A tyrosine on one of the target's strands sits in the binding site, among leucines, prolines, other aromatic rings and a scattering of charged side chains. The target is a bacterial DUF4303 domain-containing protein, and the binder is a 65-residue minibinder that lays its strands across this surface.

Target sequence: MAVPTVEQLTDAVVDAAATAFRELFATGETFYYCVLITTGDALPPYIAAWSHESLANAGDPELDRWHYASSPYLDFGSQHFAPVRDLWFARPAIDTGDCRTEYDLRMTALESAMLRLDAADVFGSADARQRLMINVEVVPPDHTNTERAIRLNPPESITQWLAEAAEPLDDGTVA

Starting binder: RRRRWEFIGTDDFDRDPDVIVYVFSFRRDDDDDDDSVELELVEVYDKKDNSLRIVPVTVEVLPRR

Co-folded model of the target and the binder:
């Protein structure tokens, strides 16, 4: 089997994430935070999300609001991501060859997938879209999470996140 | 910047080449300086069965006497 292309990675993430997020939205809850999560090794992604309803039941809503790891929807729909994991593992391990190029390729696939989902109105439109932040986040968190949030969202949807949660930009600027 | 869940560390384990384990650790303080809560997120990816499990583990620090 040939090594999966970035386009094939993107297509698989679109299919998996669309399915998982649509299942979340079918609960009828109002989501304000929908993310893909990966690591500094660009491992296969998974989703996390917060709804206003789930946040109301959080242990500490003010602290938990933007924290993917405390979300009750951490790794929701993990079974839908099995095809994504197959493609990720069909690529060379990130620690072989040019680590930076492989990392950037995988991160490009994730961001492109979120852009395609947004263009397809998976995250809603008009006012609903402006009240929902989407992102691709790496763990450990760093400034690139902020750069992606700015690229992926209208300014209205990230105003509170920028003030409360964002990592400073690499040049020390607080966005 | 507001105090939030603070990322405090990563561990990884290499015992099995077909299994990737990461532990991500976060800490938050209560309003009381004597208390803190740690969240460990244990991420287990098993290449043999193409599975991902994520197990959150919360550890509370006992209050000072």
């Amino acid at each position: 089997m040939a090594v999966p292309t970035v386009e094939q990675l993107t297509d698989a993430v679109v299919d998996a994430a669309a399915t998982a997020f649509r299942e979340l939205f079918a609960t009828g809850e109002t989501f304000y935070y929908c993310v893909l999560i990966t690591t500094g090794d660009a491992l296969p992604p998974y989703i996390a999300a917060w709804s206003h309803e789930s946040l109301a039941n959080a242990g500490d809503p003010e602290l938990d609001r933007w924290h993917y790891a405390s979300s009750p929807y951490l790794d929701f729909g993990s079974q839908h991501f099995a095809p994504v994991r197959d493609l990720w593992f069909a690529r060379p391990a990130i620690d072989t060859g040019d680590c930076r190029t492989e990392y950037d390729l995988r991160m490009t696939a994730l961001e492109s997938a979120m852009l395609r989902l947004d263009a397809a109105d998976v995250f809603g439109s008009a006012d609903a879209r402006q009240r929902l932040m989407i992102n691709v986040e790496v763990v450990p968190p760093d400034h690139t999470n902020t750069e992606r949030a700015i690229r992926l969202n209208p300014p209205e949807s990230i105003t509170q996140w920028l003030a409360e949660a964002a990592e400073p930009l690499d040049d020390g600027t607080v966005a | 910047r507001r105090r939030r869940w603070e990322f405090i560390g990563t561990d990884d384990f290499d015992r099995d080449p077909d299994v990737i384990v990461y532990v991500f650790s976060f800490r938050r303080d209560d309003d009381d300086d004597d208390d803190s809560v740690e969240l460990e997120l244990v991420e287990v990816y098993d290449k043999k069965d193409n599975s991902l499990r994520i197990v959150p583990v919360t550890v509370e620090v006992l209050p000072r006497r």

Every structure and effect on binding described here is computed, not measured. Each step mutates the best binder so far, called the reference, and is compared with it.

## Step 1

Would Tyr45Asp be worth keeping for binding? No, predicted binding declines steeply. Tyr45, on the binder's third strand, rests against target Pro44 and Phe89, whereas the variant has no reliable pose. A short, charged aspartate is probably a poor substitute for a ring on this nonpolar patch.

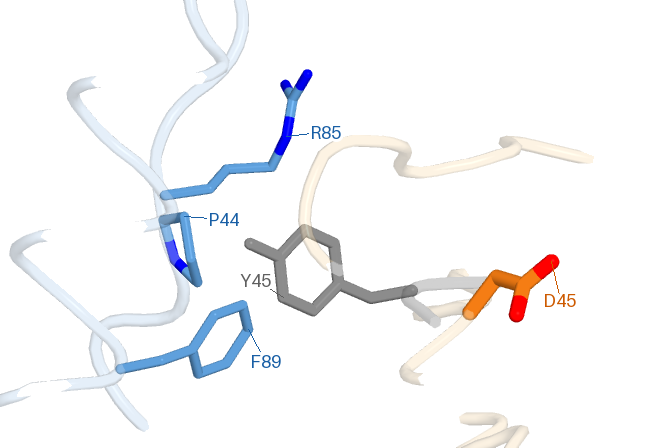
Tyr45Asp beside target Pro44, Arg85 and Phe89, with the old side chain gray, the new one orange and target residues blue. Dashes in these pictures mark polar contacts in a single prediction; a bond that most other predictions lack is treated as absent in the text.

## Step 2

How should the Ile20Ser, Leu52Asn variant rank against the reference? Below it, by prediction. On the second strand, Ile20 lies against target Leu43 and Phe89, while serine makes no lasting contact. On the fourth, Leu52 meets target Tyr46 and Arg85, while asparagine only grazes Asp75, Ser78 and Arg85. Both mutations give up hydrophobic packing, so either could be responsible.

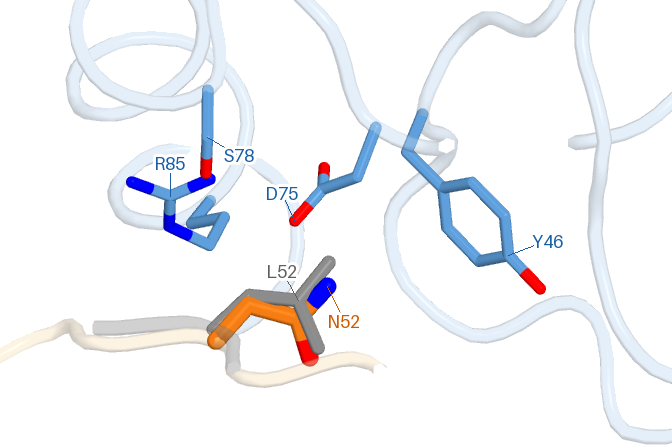
Leu52Asn with target Tyr46, Asp75, Ser78 and Arg85.

## Step 3

Is the Tyr22Gln, Leu41Trp variant worth pursuing? Not for binding, which is predicted to stay about the same, so the reference stands. Glutamine preserves the tyrosine's hydrogen bond to target Asp41 and contact with Leu43. Binder Leu41 touches target Tyr68, Ala69 and Leu74, but tryptophan keeps only Ala69. Binder Asp12 also comes near the like-charged target Asp41. The interface appears to absorb these changes.

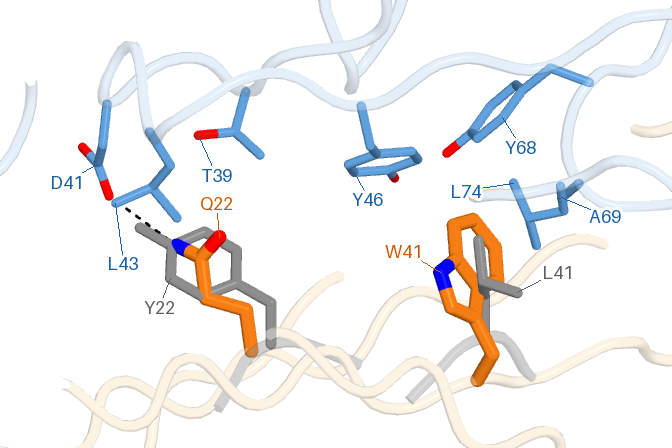
Leu41Trp and Tyr22Gln with target Thr39, Asp41, Leu43, Tyr46, Tyr68, Ala69 and Leu74.

## Step 4

Is the Trp5Ala, Phe7Ile variant expected to bind better or worse? Much worse. Trp5, in the N-terminal loop, covers target Leu63 and His67 and hydrogen-bonds to Asp64 and His67. Phe7, on the first strand, sits against target Val139, Pro140 and Pro141. With both rings gone, the binder cannot be placed with confidence, though their separate shares are unknown.

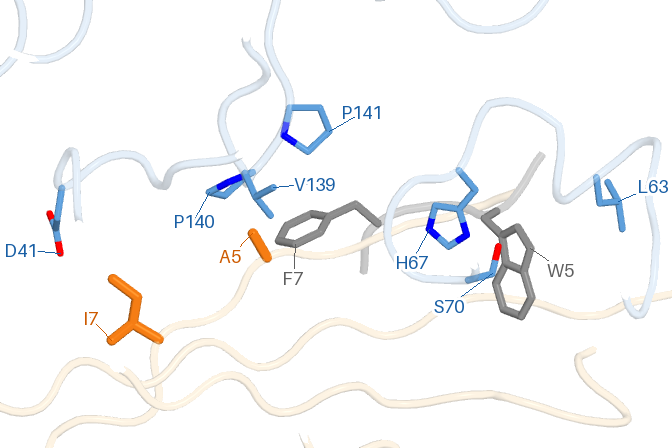
Trp5Ala and Phe7Ile, overlaid on the earlier pose, with target Leu63, His67, Val139, Pro140 and Pro141.

## Step 5

How does Glu43Lys look for binding? Very poor: predicted binding falls sharply, and no dependable pose emerges. Glu43, on the third strand, leans on target Tyr46 and hydrogen-bonds to it. A carboxylate readily accepts a bond from a tyrosine hydroxyl. Lysine's charged amine cannot, and it reverses the charge, which may explain the loss.

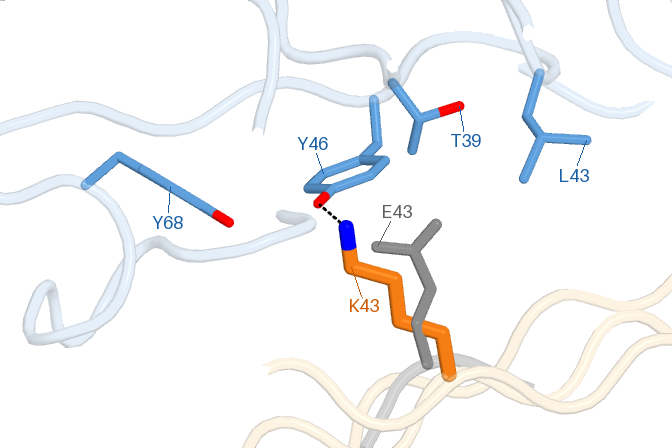
Glu43Lys with target Thr39, Leu43, Tyr46 and Tyr68.

## Step 6

What do Tyr22Ile and Lys47Ala together mean for binding? It is predicted to be essentially unaltered, and neither is kept. Isoleucine loses the hydrogen bond to target Asp41 and only brushes Leu43. Alanine, in a loop, still touches target Phe89 as lysine does, although binder Ile20 loses that contact. Neither the hydrogen bond nor the lysine's charge seems essential.

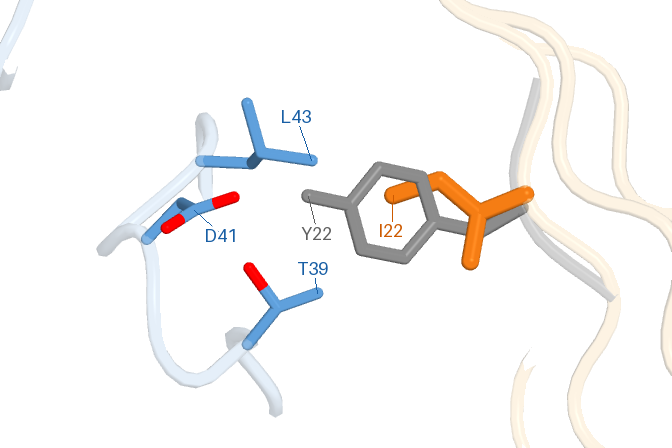
Tyr22Ile with target Thr39, Asp41 and Leu43.

## Step 7

Would Arg2Pro be worth adopting? Yes, predicted binding improves, and this variant becomes the reference. Arg2, in the N-terminal loop, has no stable partner, whereas proline settles against target Glu164. Proline also restricts the backbone, which may help hold a flexible end against the target.

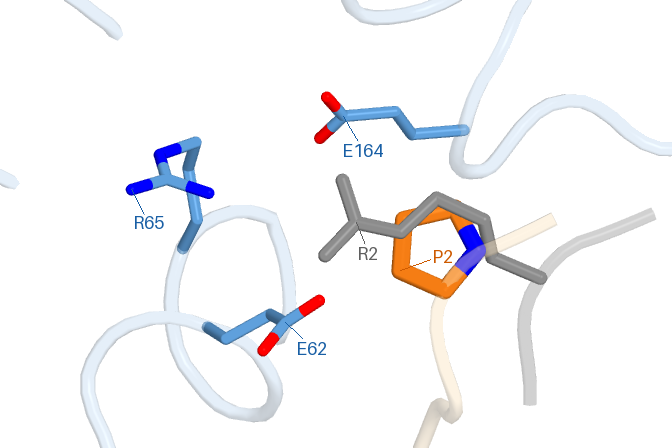
Arg2Pro with target Glu62, Arg65 and Glu164.

## Step 8

Where should Asn50Pro rank against the reference? Far below it in predicted binding. Asn50, on the fourth strand, hydrogen-bonds to the side chains of target Arg85 and Asp86 and the backbone of Ala82. Proline keeps a backbone bond to Arg85 and touches Asp86, but its side chain forms no hydrogen bonds. Its ring may also distort the strand.

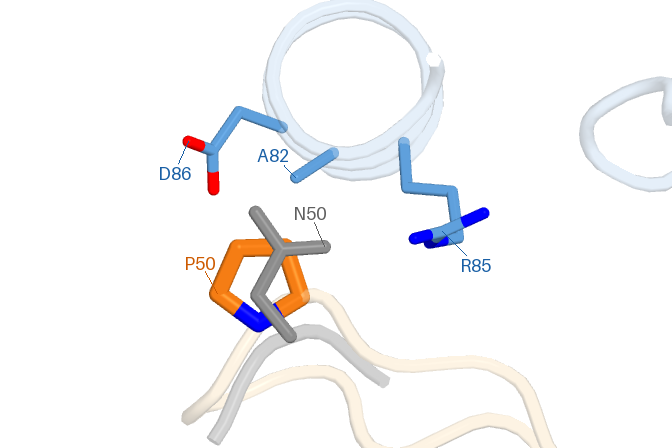
Asn50Pro with target Ala82, Arg85 and Asp86.

## Step 9

Is Ile20Leu worth pursuing? Not for binding, which is computed to be about unchanged, so isoleucine stays. Leucine holds on to target Phe89 but lets go of Leu43, and binder Tyr22 loses its bond to target Asp41. A hydrophobic side chain of the same size apparently serves equally well.

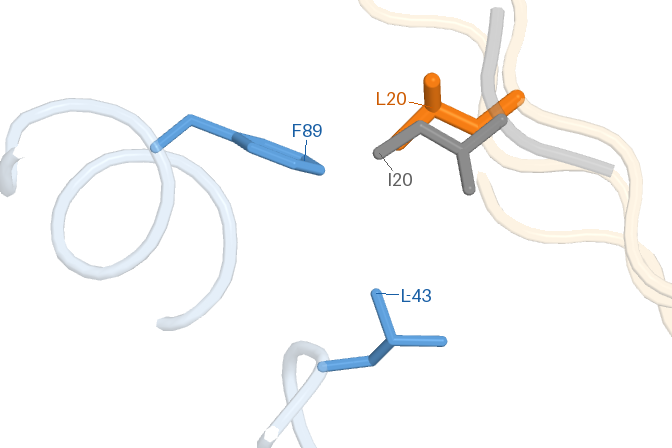
Ile20Leu with target Leu43 and Phe89.

## Step 10

Is Ile54Val expected to bind better or worse? Better, and it joins the reference. Valine touches the same target residues from the fourth strand as isoleucine: Tyr46, Leu74 and Asp75. Binder Pro56 now reaches target Leu74, while binder Leu41 loses it and binder Phe26 loses target Ala69. The smaller side chain may let the strand settle differently, but the contacts offer no clear explanation.

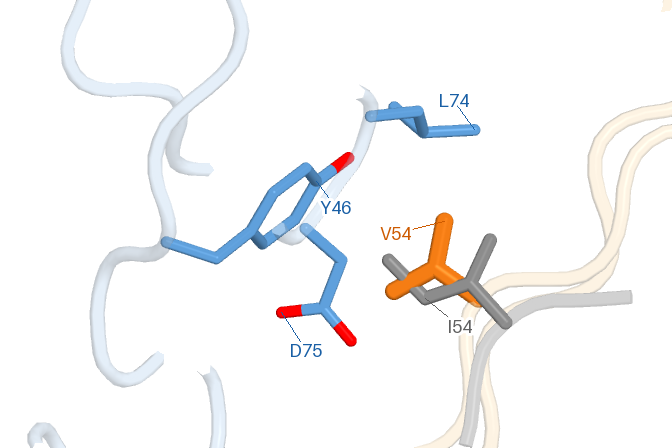
Ile54Val with target Tyr46, Leu74 and Asp75.

## Step 11

How does Trp5Phe look for binding? Poor: predicted binding deteriorates. Phenylalanine still covers target Leu63 and His67, but it lacks the indole NH, and the hydrogen bond to Asp64 disappears. Elsewhere, binder Glu43 gains a bond to target Thr39 and binder Tyr22 loses one to target Asp41. Tryptophan's size and hydrogen-bond donor may both matter here.

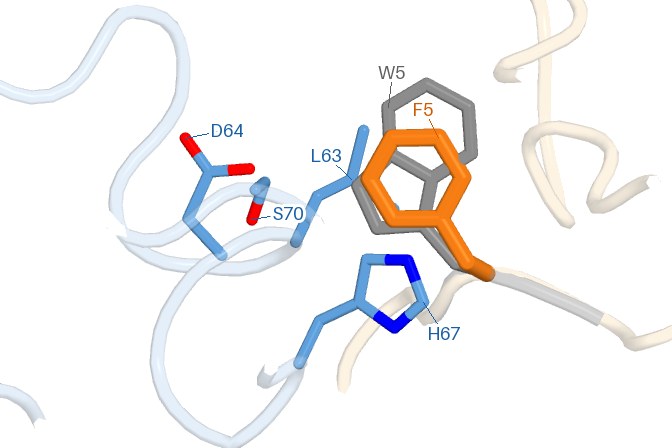
Trp5Phe with target Leu63, Asp64, His67 and Ser70.

## Step 12

What is the binding consequence of Ile20Tyr with Phe26Met? A large predicted reduction. Tyr20 keeps target Leu43 but misses Phe89. Further along the second strand, Phe26 lies against target His67 and Tyr68, while methionine reaches only His67. Binder Leu52 also loses target Arg85. Excess bulk at one position or a missing ring at the other could be the cause.

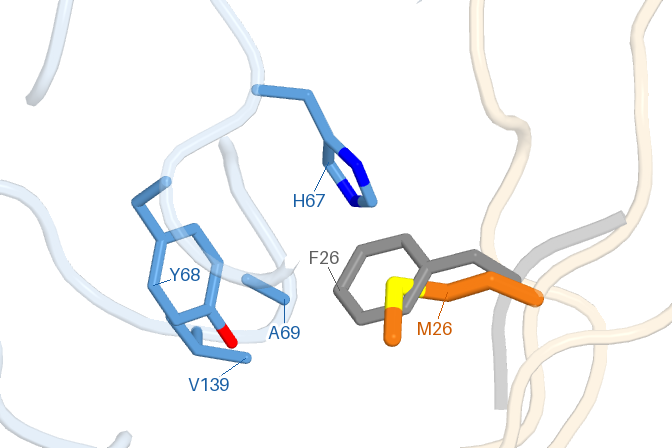
Phe26Met with target His67, Tyr68, Ala69 and Val139.

## Step 13

Would Ser51Phe be worth keeping? No, predicted binding declines drastically, leaving no trustworthy pose. Ser51, on the fourth strand, only skims target Arg85, so lost contacts explain little. A large ring might disturb how its neighbours, Asn50 and Leu52, meet the target.

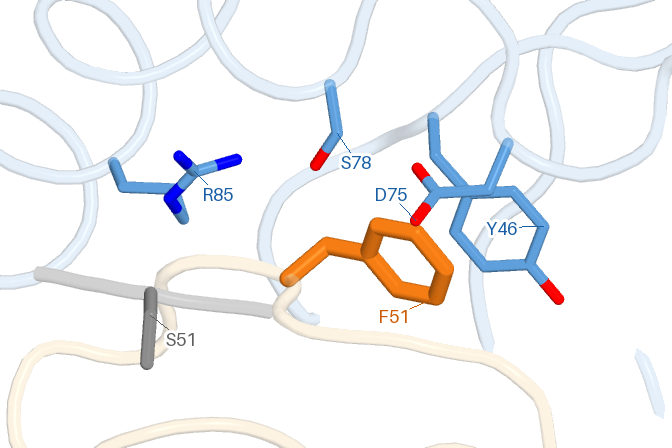
Ser51Phe, overlaid on the earlier pose, with target Tyr46, Asp75, Ser78 and Arg85.

## Step 14

How should the Arg28Ala, Ser51Thr variant rank against the reference? Above it, by prediction, so both mutations are carried forward. Alanine touches target Leu63 as Arg28 does; the arginine's initial salt bridge to target Asp60 is already absent in the reference. Threonine, like serine, just grazes target Arg85, which binder Tyr45 now contacts. Threonine suits strands and may steady this one, but neither mutation can be credited alone.

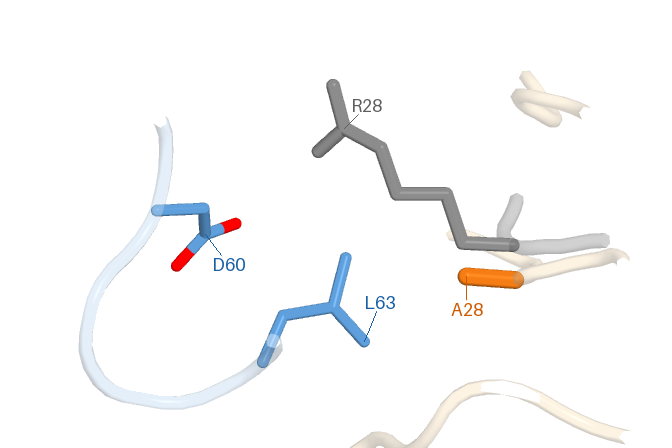
Arg28Ala with target Asp60 and Leu63.

## Step 15

Is the Tyr22Leu, Leu52Ala variant worth pursuing? No, it is predicted to bind far worse, and its pose is uncertain. In the reference, Tyr22 touches target Leu43, while Leu52 nestles among target Tyr46, Asp75 and Arg85 and makes a backbone hydrogen bond to Ser78. Position 22 tolerates other residues in steps 3 and 6, so shrinking Leu52 is the likelier cause, though it is not tested alone.

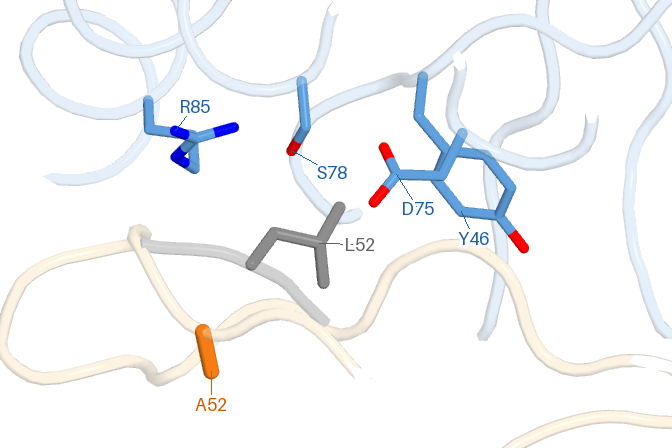
Leu52Ala, overlaid on the earlier pose, with target Tyr46, Asp75, Ser78 and Arg85.

## Step 16

Is Asn50His expected to bind better or worse? About equally, so asparagine stays. Histidine gives up target Ala82 and the side-chain bond to Arg85, but still bonds to Asp86 and lies against Arg85 and Phe89. Binder Ile20 and Tyr45 lose some contacts. Set beside the proline result, this suggests the position needs a side chain that can bond to Asp86, an unstrained backbone, or both.

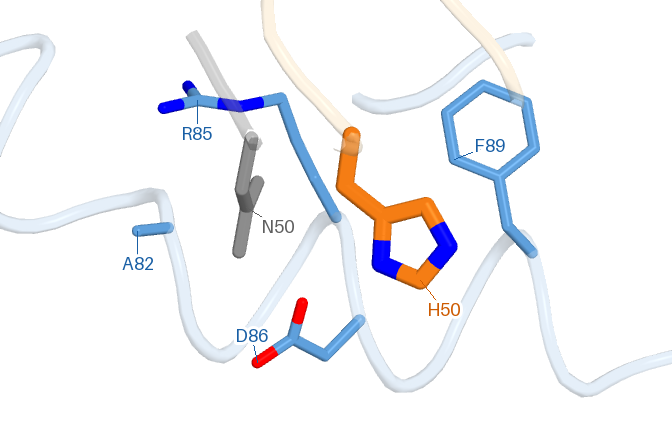
Asn50His with target Ala82, Arg85, Asp86 and Phe89.

## Step 17

How does Val37Thr with Arg53Thr look for binding? Unremarkable, with predicted binding about unchanged and neither mutation retained. Position 37, on the third strand, makes no lasting target contact with either residue. Arg53, on the fourth, merely brushes target Asp75, and threonine drops that contact. Both positions seem peripheral.

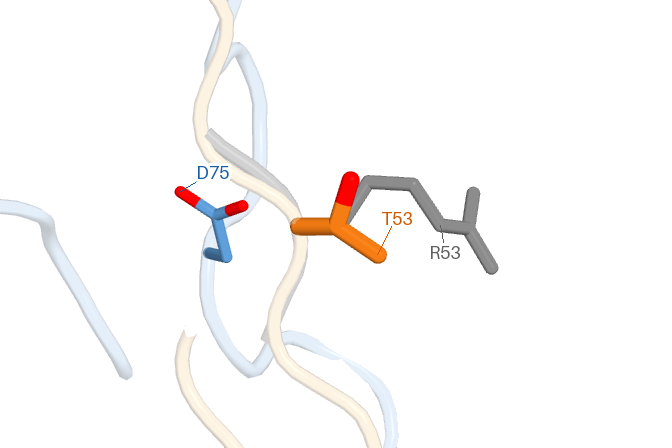
Arg53Thr with target Asp75.

## Step 18

What do Arg4Trp and Arg53Ala together mean for binding? It is predicted to be greatly reduced, with no convincing pose. Arg4, in the N-terminal loop, forms a salt bridge with target Glu167 and hydrogen-bonds to the backbone of Ala165 and Ala166. Tryptophan cannot supply that charge. Since the marginal Arg53 is replaceable in step 17, Arg4Trp is the stronger suspect, though the pair is not separated.

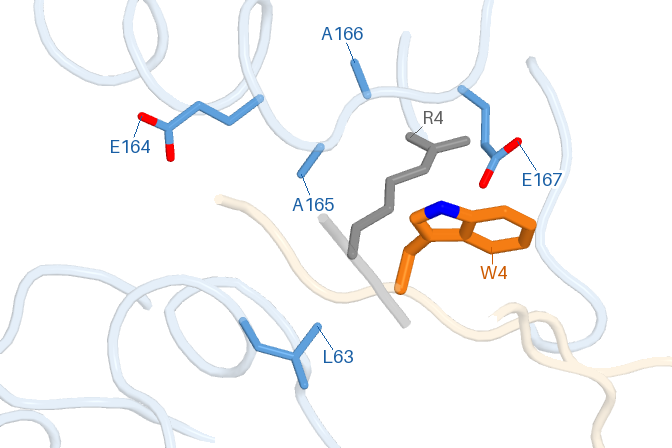
Arg4Trp, overlaid on the earlier pose, with target Leu63, Glu164, Ala165, Ala166 and Glu167.

## What the target wants

The best design carries Arg2Pro, Arg28Ala, Ser51Thr and Ile54Val. It is predicted to bind far better than the start, with a confidently modelled interface.

Final binder: RPRRWEFIGTDDFDRDPDVIVYVFSFRADDDDDDDSVELELVEVYDKKDNTLRVVPVTVEVLPRR

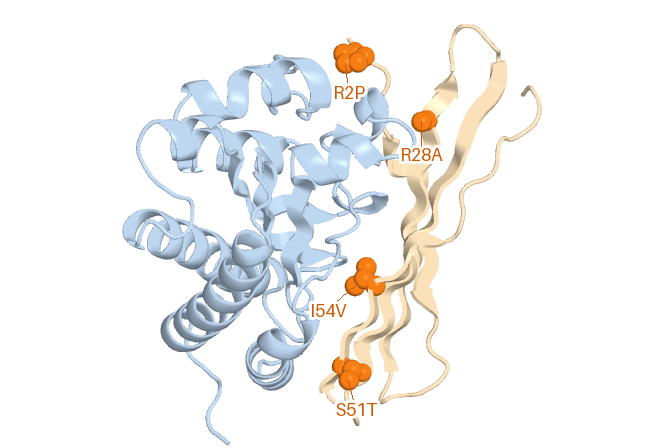
The final complex, with the target pale blue, the binder pale orange and side chains that differ from the start as orange spheres.

Around target Tyr46, the predictions favor a hydrogen-bond acceptor at binder position 43, leucine at 52 and a compact valine at 54. Near target Phe89 they favor tyrosine at 45 and isoleucine or leucine at 20, with asparagine or histidine at 50 to reach target Asp86.

At the binder's N-terminal end, they favor proline at 2 and tryptophan at 5, the latter over target Leu63 and His67. Paired mutations also argue, less directly, for keeping Arg4 by target Glu167, Phe7 by Pro140 and Pro141, and Phe26 by His67 and Tyr68. Small residues at binder positions 28 and 51 do well together, while 22, 37, 41, 47 and 53 each accept some substitution.

The predictions warn against aspartate at 45, lysine at 43, proline at 50 and a bulky ring at 51, and against trading the hydrophobic side chains at 20 and 52 for small or polar ones.